Mutating a minibinder against glycine cleavage system H protein

The target is glycine cleavage system H protein from an unclassified Candidatus Heimdallarchaeota archaeon.

Target sequence: MDFIKIDNYEIATDRSYLTSHEWVKELPDGTWMMGISDYAQKMLREISYVQFEDVNEDFDAKDVIVVVEALKATGDIYAPFDCTLIEVNEVLEDSPELVTDSPYEKGYLIKIKPRSDDRSSLLSPQKYADLVTDELAEF

Starting binder sequence: HEKEKGKGGNSPEERKKRAIRFYKVMYNVLRLKLKRAKRRKMTREEVEALIKKLIKRFKRFRKRMGVPDDVPIEEIVRDFFSDYLESR

Here is the predicted structure of the unmutated complex.
């Protein structure tokens, strides 16, 4: 897996991002995997609980679809576009540290099925890297 | 920091910190689930199923956080939804 590196943060290049630091990756079967970036999990720190919604529920763009409870904050995870929740990563109930240890692989949060063609919220890996760079400059 | 330095994983202070985090997380989850139940106008039967699911998940979470089994999880969860159920 190839990465863009900004300081000690890695940005996987095989997926798209949101300005709120989620990543989404389209799968061959037309469903999409979703998680949070390495930058996001490092900003939250010790993740202790992942709150999922029910499978087969519909969500509109910008609805909260997952909540990550962490030491520094509660991380609201927003639906990237109108979608249906297809799968939750159930291993995170007992092993939420996988979000920290493997944010792009084993620590994925959910799988969703789009209900619309709107992809206007999605950033390329490079545009997301630019956003992370800008945020780090504010520190 | 390093667990060896603080013995912090099992100290009274660390256990207290984990308990505080457990309560904080539990109430935030409850707040969000109640908000969603109201928005979706969940029936009494649907709320009861949700309550049972939450109690089960919070008991597993309590164990994972190392919080003693003296937290009245079922009472807390049922009380949290009681006003909504009375208004149904």
């Amino acid at each position: 897996m190839d990465f863009i590196k900004i300081d000690n943060y890695e940005i996987a290049t095989d997926r798209s991002y949101l300005t709120s630091h989620e990543w989404v990756k389209e799968l061959p079967d037309g469903t999409w995997m979703m998680g949070i970036s390495d930058y996001a999990q490092k900003m939250l720190r010790e993740i202790s609980y992942v709150q999922f919604e029910d499978v087969n529920e519909d969500f509109d763009a910008k609805d909260v679809i997952v909540v990550v409870e962490a030491l520094k904050a509660t991380g609201d995870i927003y639906a990237p576009f109108d979608c249906t929740l297809i799968e939750v990563n159930e291993v995170l109930e007992d092993s939420p540290e996988l979000v920290t240890d493997s944010p792009y692989e084993k620590g994925y949060l959910i799988k969703i099925k789009p209900r619309s063609d709107d992809r206007s919220s999605l950033l390329s890996p490079q545009k997301y890297a630019d956003l992370v760079t800008d945020e780090l400059a504010e520190f | 920091h390093e667990k060896e330095k603080g013995k912090g994983g099992n100290s009274p202070e660390e256990r207290k910190k984990r308990a505080i985090r457990f309560y904080k997380v539990m109430y935030n989850v409850l707040r969000l689930k109640l908000k969603r139940a109201k928005r979706r106008k969940m029936t009494r039967e649907e709320v009861e199923a949700l309550i049972k699911k939450l109690i089960k998940r919070f008991k597993r979470f309590r164990k994972r956080m190392g919080v003693p089994d003296d937290v009245p999880i079922e009472e807390i969860v049922r009380d949290f939804f009681s006003d909504y159920l009375e208004s149904r």

All structures and binding changes here are computed predictions, not laboratory measurements.

1. Up, down or flat: how does predicted binding move with alanine in place of the binder's Glu14, lysine in place of Arg40 and Arg60, and glutamine in place of Arg57? Result: Sharply down, so the starting design remains the reference, the best so far. Arg40 in the first helix forms a salt bridge with target Glu57, while Arg57 and Arg60 in the second pair with target Glu93, and Arg60 also with Asp94. Glu14 has no steady contact. The variant cannot be placed reliably, and no single mutation can be blamed.

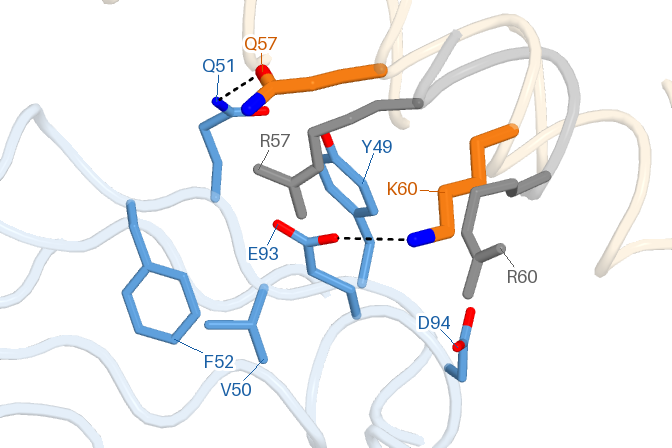
Gln57 and Lys60 near target Tyr49, Glu93 and Asp94, with old side chains gray, new ones orange and target residues blue. In every panel, a dashed line is a polar contact in that particular model; some don't hold up in repeat predictions, and the text doesn't count them.

2. Gain, loss or no change from lysine in place of the binder's Glu46? Result: A predicted gain, and this becomes the reference. Neither side chain makes a steady contact from this second-helix position. The target is acidic, so reversing a negative charge may help at a distance.

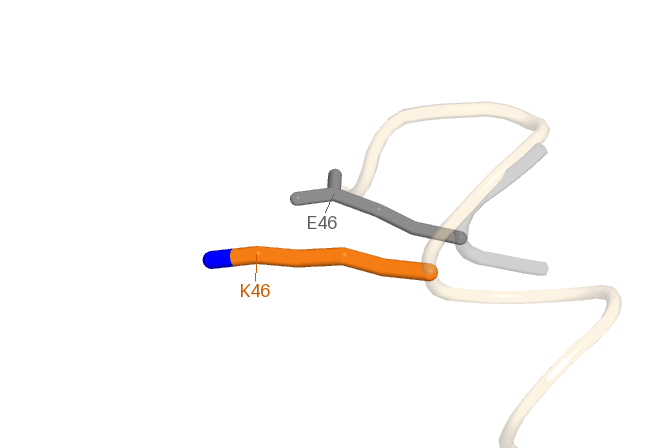
Lysine in place of Glu46, with no target residue close enough to draw.

3. Would asparagine in place of Arg60 be expected to leave the binder binding any differently from the reference? Result: Yes, more weakly by prediction, and it is dropped. Arginine forms salt bridges with Glu93 and Asp94 on a target helix, whereas the short, neutral asparagine only rests against Asp94. Losing both pairings may matter in this reference, though that need not make charge essential here.

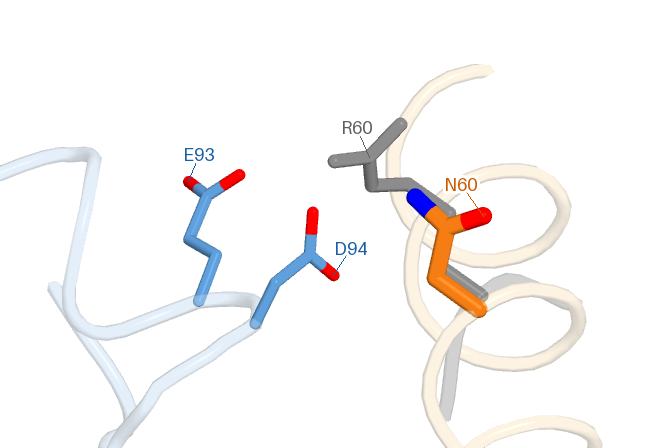
Asparagine in place of Arg60, beside target Glu93 and Asp94.

4. Which is predicted to bind more tightly, the reference or a variant with lysine in place of Arg21, phenylalanine in place of Leu32, histidine in place of Arg60 and tyrosine in place of Arg64? Result: The reference, by a wide predicted margin. In the first helix, Lys21 gives up the salt bridge to target Glu46 and bonds to the Ala70 backbone, while Phe32 trades packing on target Val67 for a glancing touch on Gln51. His60 loses both salt bridges, and Tyr64 loses arginine's hydrogen bonds to the backbone of target Ser48 and Glu93. These effects cannot be separated.

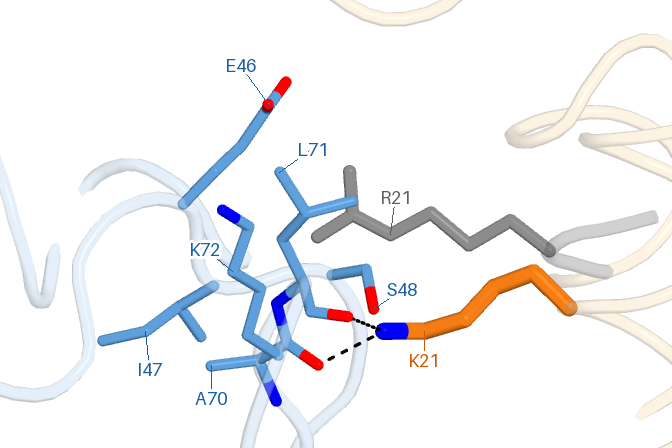
Lysine in place of Arg21, near target Glu46, Ala70 and Leu71.

5. Up, down or flat with arginine in place of Lys7, glutamine in place of Arg21, aspartate in place of Arg40 and glutamate in place of Arg57? Result: Predicted binding is far down, with no dependable pose, and the reference stays. Lys7 is a loop residue without steady contacts. Arg40 lies near target Glu57 and Asp58, and Arg57 against target Glu93, so the new acids may be repelled, though neither is tested alone.

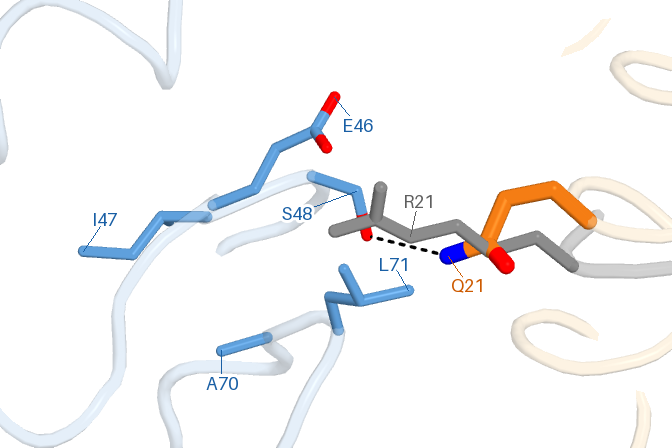
Glutamine in place of Arg21, near target Glu46, Ser48 and Leu71.

6. Gain, loss or no change from histidine in place of Val29 and Arg40, tyrosine in place of Arg36 and leucine in place of Phe58? Result: A large predicted loss, so none is kept. In the reference, Val29 and Phe58 pack from separate helices onto Tyr49 in a target strand, and Arg36 pairs with target Glu53 and Glu57. Disturbing both the packing and the charge pairing may explain why no trustworthy complex emerges.

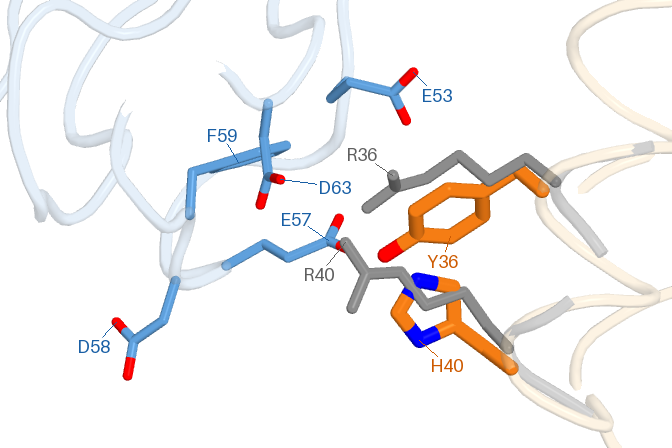
Tyr36 and His40 near target Glu53, Glu57 and Phe59, with the variant laid onto the earlier pose.

7. Would glutamate in place of Lys7, methionine in place of Val29, asparagine in place of Arg36 and leucine in place of Phe58 alter modelled binding? Result: Yes, it is predicted to be much weaker, and the reference stands. Again the binder has no convincing placement. Steps 6 and 7 both replace Val29, Arg36 and Phe58, which casts suspicion on that group without singling out a member.

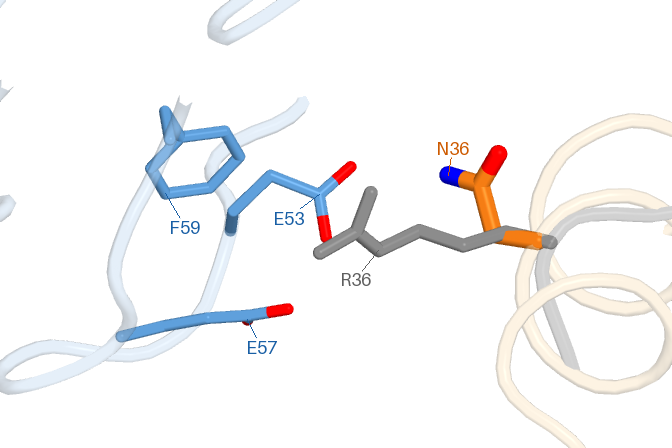
Asparagine in place of Arg36, near target Glu53, Glu57 and Phe59, with the variant laid onto the earlier pose.

8. Compare the reference with a variant carrying lysine in place of Arg57, methionine in place of Phe58 and Phe61, and glutamate in place of Arg64: which is predicted to bind more tightly? Result: The reference is. The variant sits differently, with Lys57 pairing with target Asp54 and the other three new residues making no steady contact. Both phenylalanines originally pack on target Tyr49, so this face of the second helix probably helps set the binder's orientation.

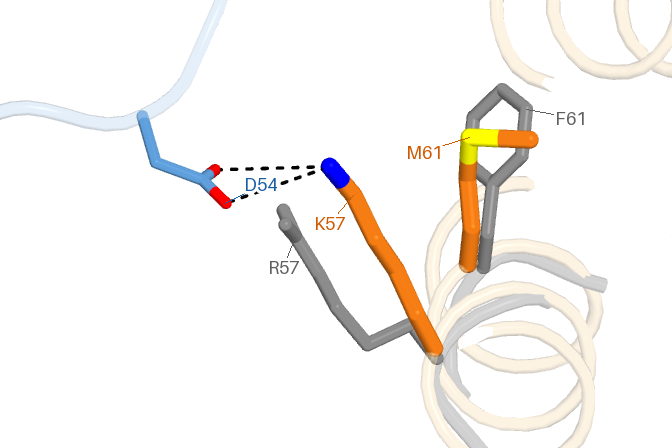
Lys57 and Met61 with target Asp54, the old binder laid onto the new pose.

9. Up, down or flat with tryptophan in place of Arg21, methionine in place of Arg57, isoleucine in place of Phe58 and leucine in place of Arg60? Result: Far down in the prediction, and all are discarded. The three arginines normally meet target Glu46, Glu93 and Asp94, which hydrophobic side chains complement poorly. With no reliable pose, each mutation's share is unknown.

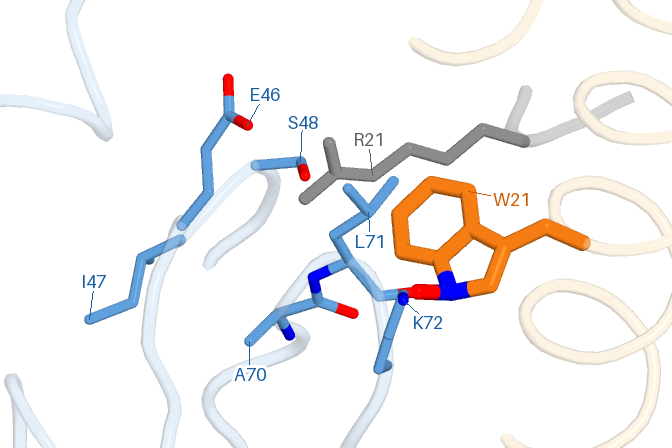
Tryptophan in place of Arg21, near target Glu46, Ser48 and Leu71.

10. Gain, loss or no change from glutamine in place of Arg36? Result: A large predicted loss, leaving the reference unchanged. Arginine pairs with target Glu53 and Glu57 and packs on Phe59, whereas glutamine manages only a hydrogen bond to Glu53. The binder's Arg40 picks up Glu53, but its Lys33 and Lys53 lose their salt bridges. A long, positive side chain seems to organize this acidic patch, which may also bear on steps 6 and 7.

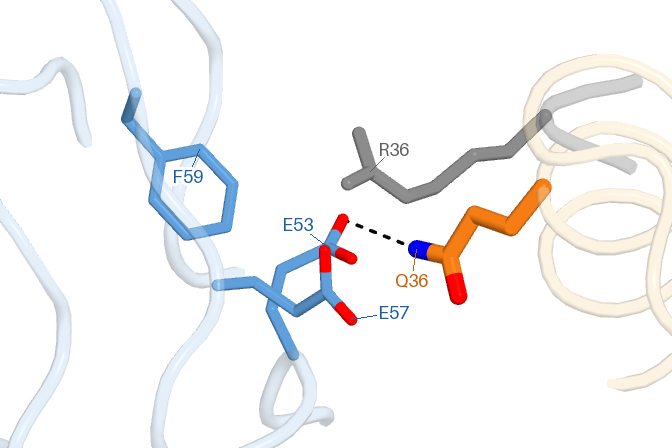
Glutamine in place of Arg36, beside target Glu53, Glu57 and Phe59.

11. Would phenylalanine in place of Lys33 be expected to make the binder bind any differently? Result: Yes, far more weakly by prediction, so lysine stays. From the first helix, it reaches a target loop, bonding to the Phe52 backbone and pairing with Glu53. A phenyl ring can do neither, which plausibly explains why the variant finds no secure pose.

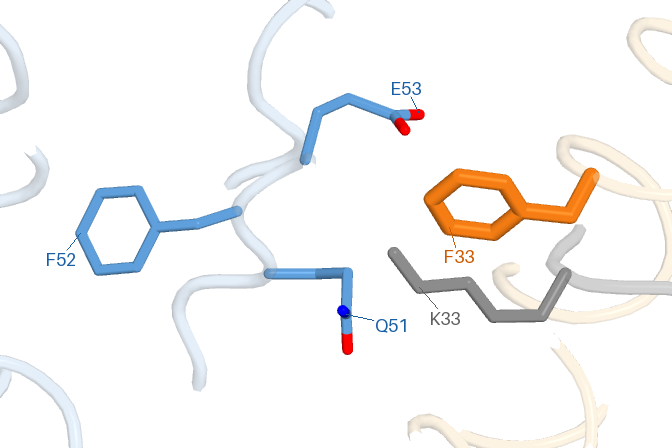
Phenylalanine in place of Lys33, near target Gln51, Phe52 and Glu53.

12. Which is expected to bind more tightly, the reference or the variant with tyrosine in place of Arg57? Result: The reference, by a large computed margin. Arginine lies against target Tyr49 and Glu93 and hydrogen-bonds to the Val50 backbone. The variant gives no credible complex, perhaps because a broad, rigid ring fits badly where a flexible polar chain sits.

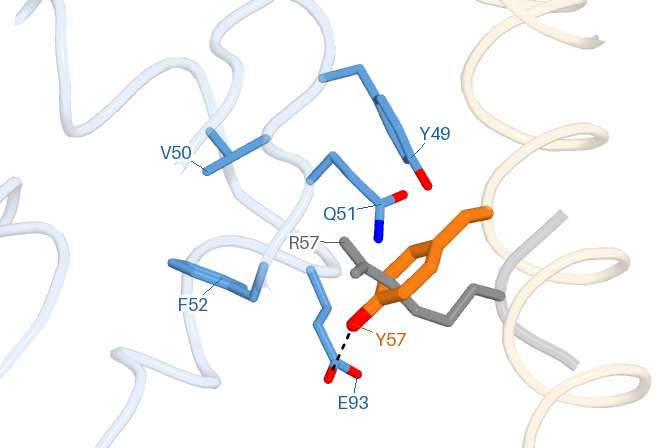
Tyrosine in place of Arg57, near target Tyr49, Val50 and Glu93.

13. Up, down or flat with histidine in place of Arg21? Result: Predicted binding is up, and this is the new reference. Histidine gives up the salt bridge and backbone bond to target Glu46, keeps the packing on Leu71 and gains a hydrogen bond to Ser48. A compact polar ring may fit this spot better than a long charged chain.

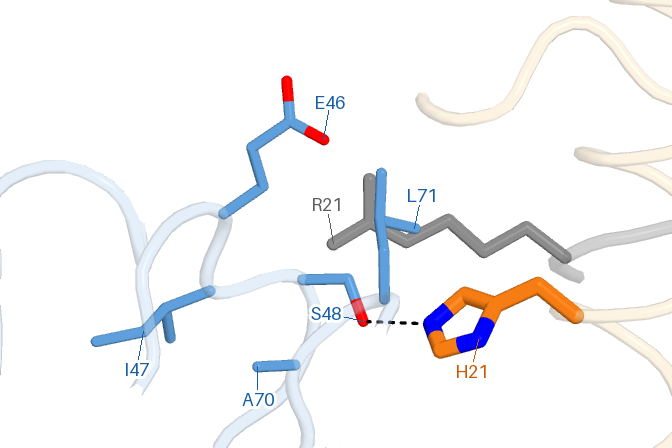
Histidine in place of Arg21, near target Glu46, Ser48 and Leu71.

14. Gain, loss or no change from arginine in place of Lys24, histidine in place of Leu32, lysine in place of Arg39 and tyrosine in place of Met42? Result: A predicted gain, and all four are carried forward. His32 hydrogen-bonds to target Glu53, where leucine only grazed Gln51 and Val67. Tyr42, in the loop between the binder's helices, adds a hydrogen bond to target Glu57. Arg24 and Lys39 make no steady contact, so the new bonds are the likeliest explanation, though no mutation is isolated.

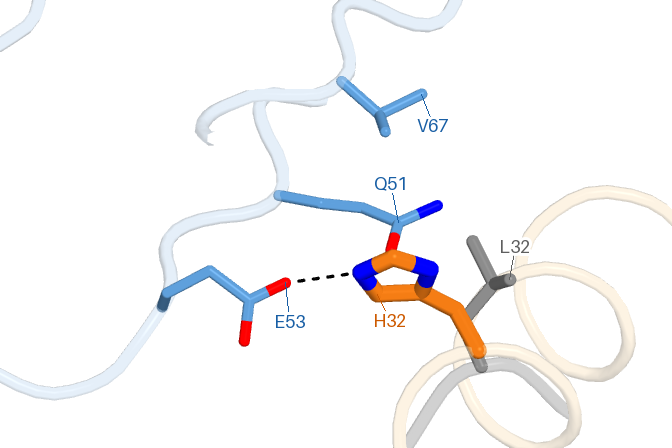
Histidine in place of Leu32, near target Gln51, Glu53 and Val67.

15. Would leucine in place of Glu2 make any difference to computed binding? Result: Essentially none is predicted, and it is not kept. Neither residue engages the target from the binder's N-terminal loop.

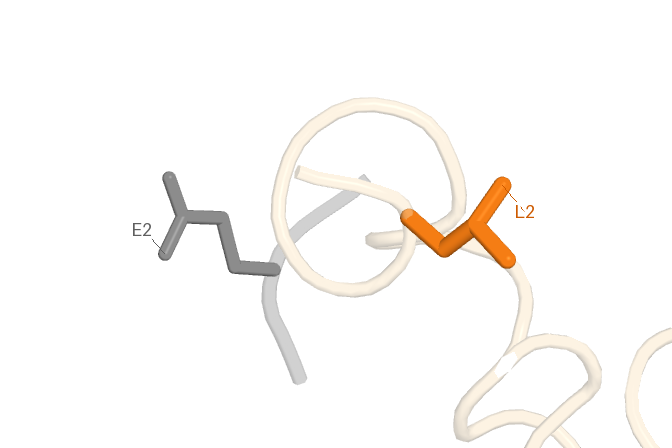
Leucine in place of Glu2, the old binder laid onto the new pose, with no target residue close enough to draw.

16. Which is predicted to bind more tightly, the reference or the variant with arginine in place of Lys56? Result: Neither; they look equivalent, so lysine stays. It has no steady contact from the second helix, and arginine, with the same charge, only brushes target Glu93.

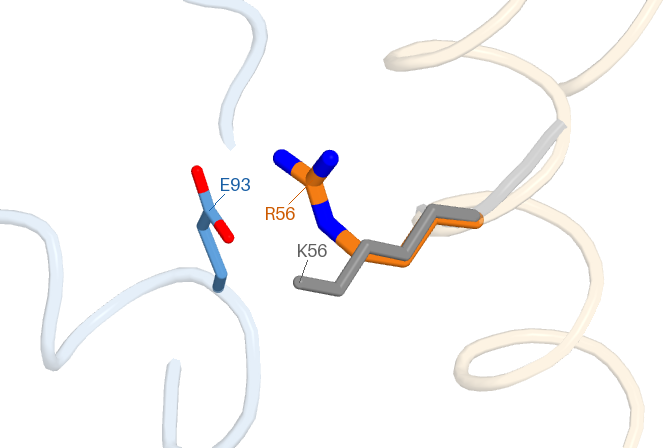
Arginine in place of Lys56, near target Glu93.

17. Up, down or flat with serine in place of Lys3? Result: Predicted binding is flat, and the reference stands. This N-terminal loop position has no lasting contact with either side chain.

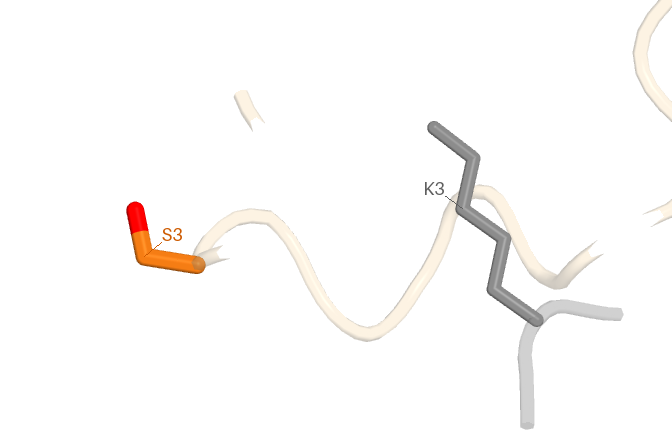
Serine in place of Lys3, the old binder laid onto the new pose, with no target residue close enough to draw.

18. Gain, loss or no change from glutamine in place of Arg57? Result: No appreciable predicted change, so arginine stays. Glutamine replaces the salt bridge to target Glu93 and the bond to the Val50 backbone with hydrogen bonds to Tyr49 and Glu93, while the binder's Phe58 slips off Tyr49. Flexibility and polarity may therefore matter more than charge here. Step 1 includes this mutation too, but with three others and in a different reference.

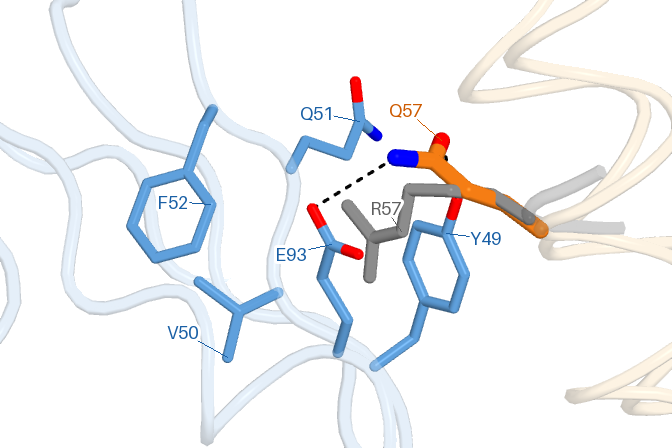
Glutamine in place of Arg57, near target Tyr49, Val50 and Glu93.

19. Would leucine in place of Arg60 leave modelled binding any different? Result: No, it is predicted to be about the same, and the reference is retained. Arginine now pairs only with target Asp94, which leucine scarcely touches. The contrast with step 3 may reflect the different side chain or an interface that now depends less on this position; the contacts do not decide.

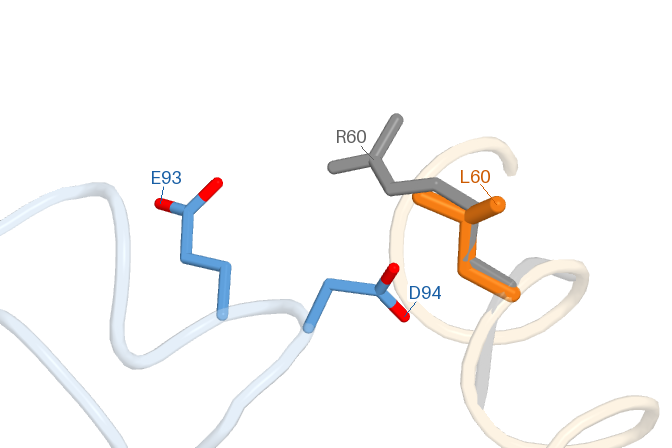
Leucine in place of Arg60, beside target Glu93 and Asp94.

The best design is the reference from step 14, which also carries Lys46 and His21. It has a confidently modelled interface and is predicted to bind far better than the start.

Final binder sequence: HEKEKGKGGNSPEERKKRAIHFYRVMYNVLRHKLKRAKKRKYTREKVEALIKKLIKRFKRFRKRMGVPDDVPIEEIVRDFFSDYLESR

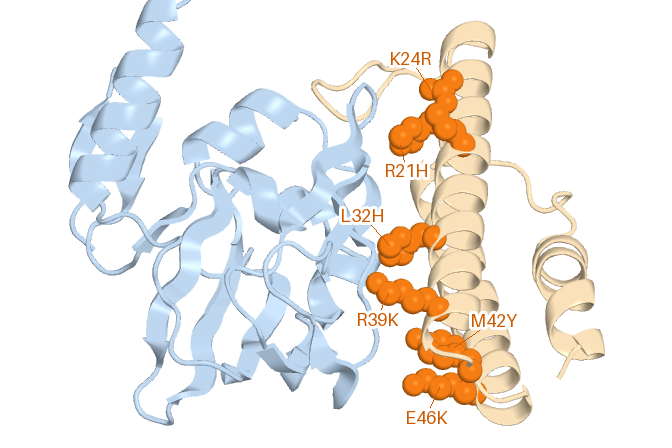
The final complex, with the target pale blue, the binder pale orange and side chains that differ from the start as orange spheres.

The predictions favor a hydrophobic center ringed by polar and positive side chains. The binder's Val25, Val29, Phe58 and Phe61 cover target Tyr49, although none is mutated alone. At the acidic patch around target Glu53 and Glu57, long positive residues at binder positions 33 and 36 have the clearest support. Hydrogen-bonding His32 and Tyr42 join them, as do Arg40 and Lys46, which both pair with Glu57 in the final model.

Histidine is favored over arginine at binder position 21, against target Ser48 and Leu71. Near target Glu93, binder position 57 accepts flexible, polar arginine or glutamine, and Arg64 bonds to the target backbone. Binder position 60 tolerates leucine in the final design, though asparagine is unfavorable earlier. The predictions argue against phenylalanine at 33, tyrosine at 57 and neutralizing Arg36, and more tentatively against placing acids opposite the target's own or stripping the packing from its Tyr49.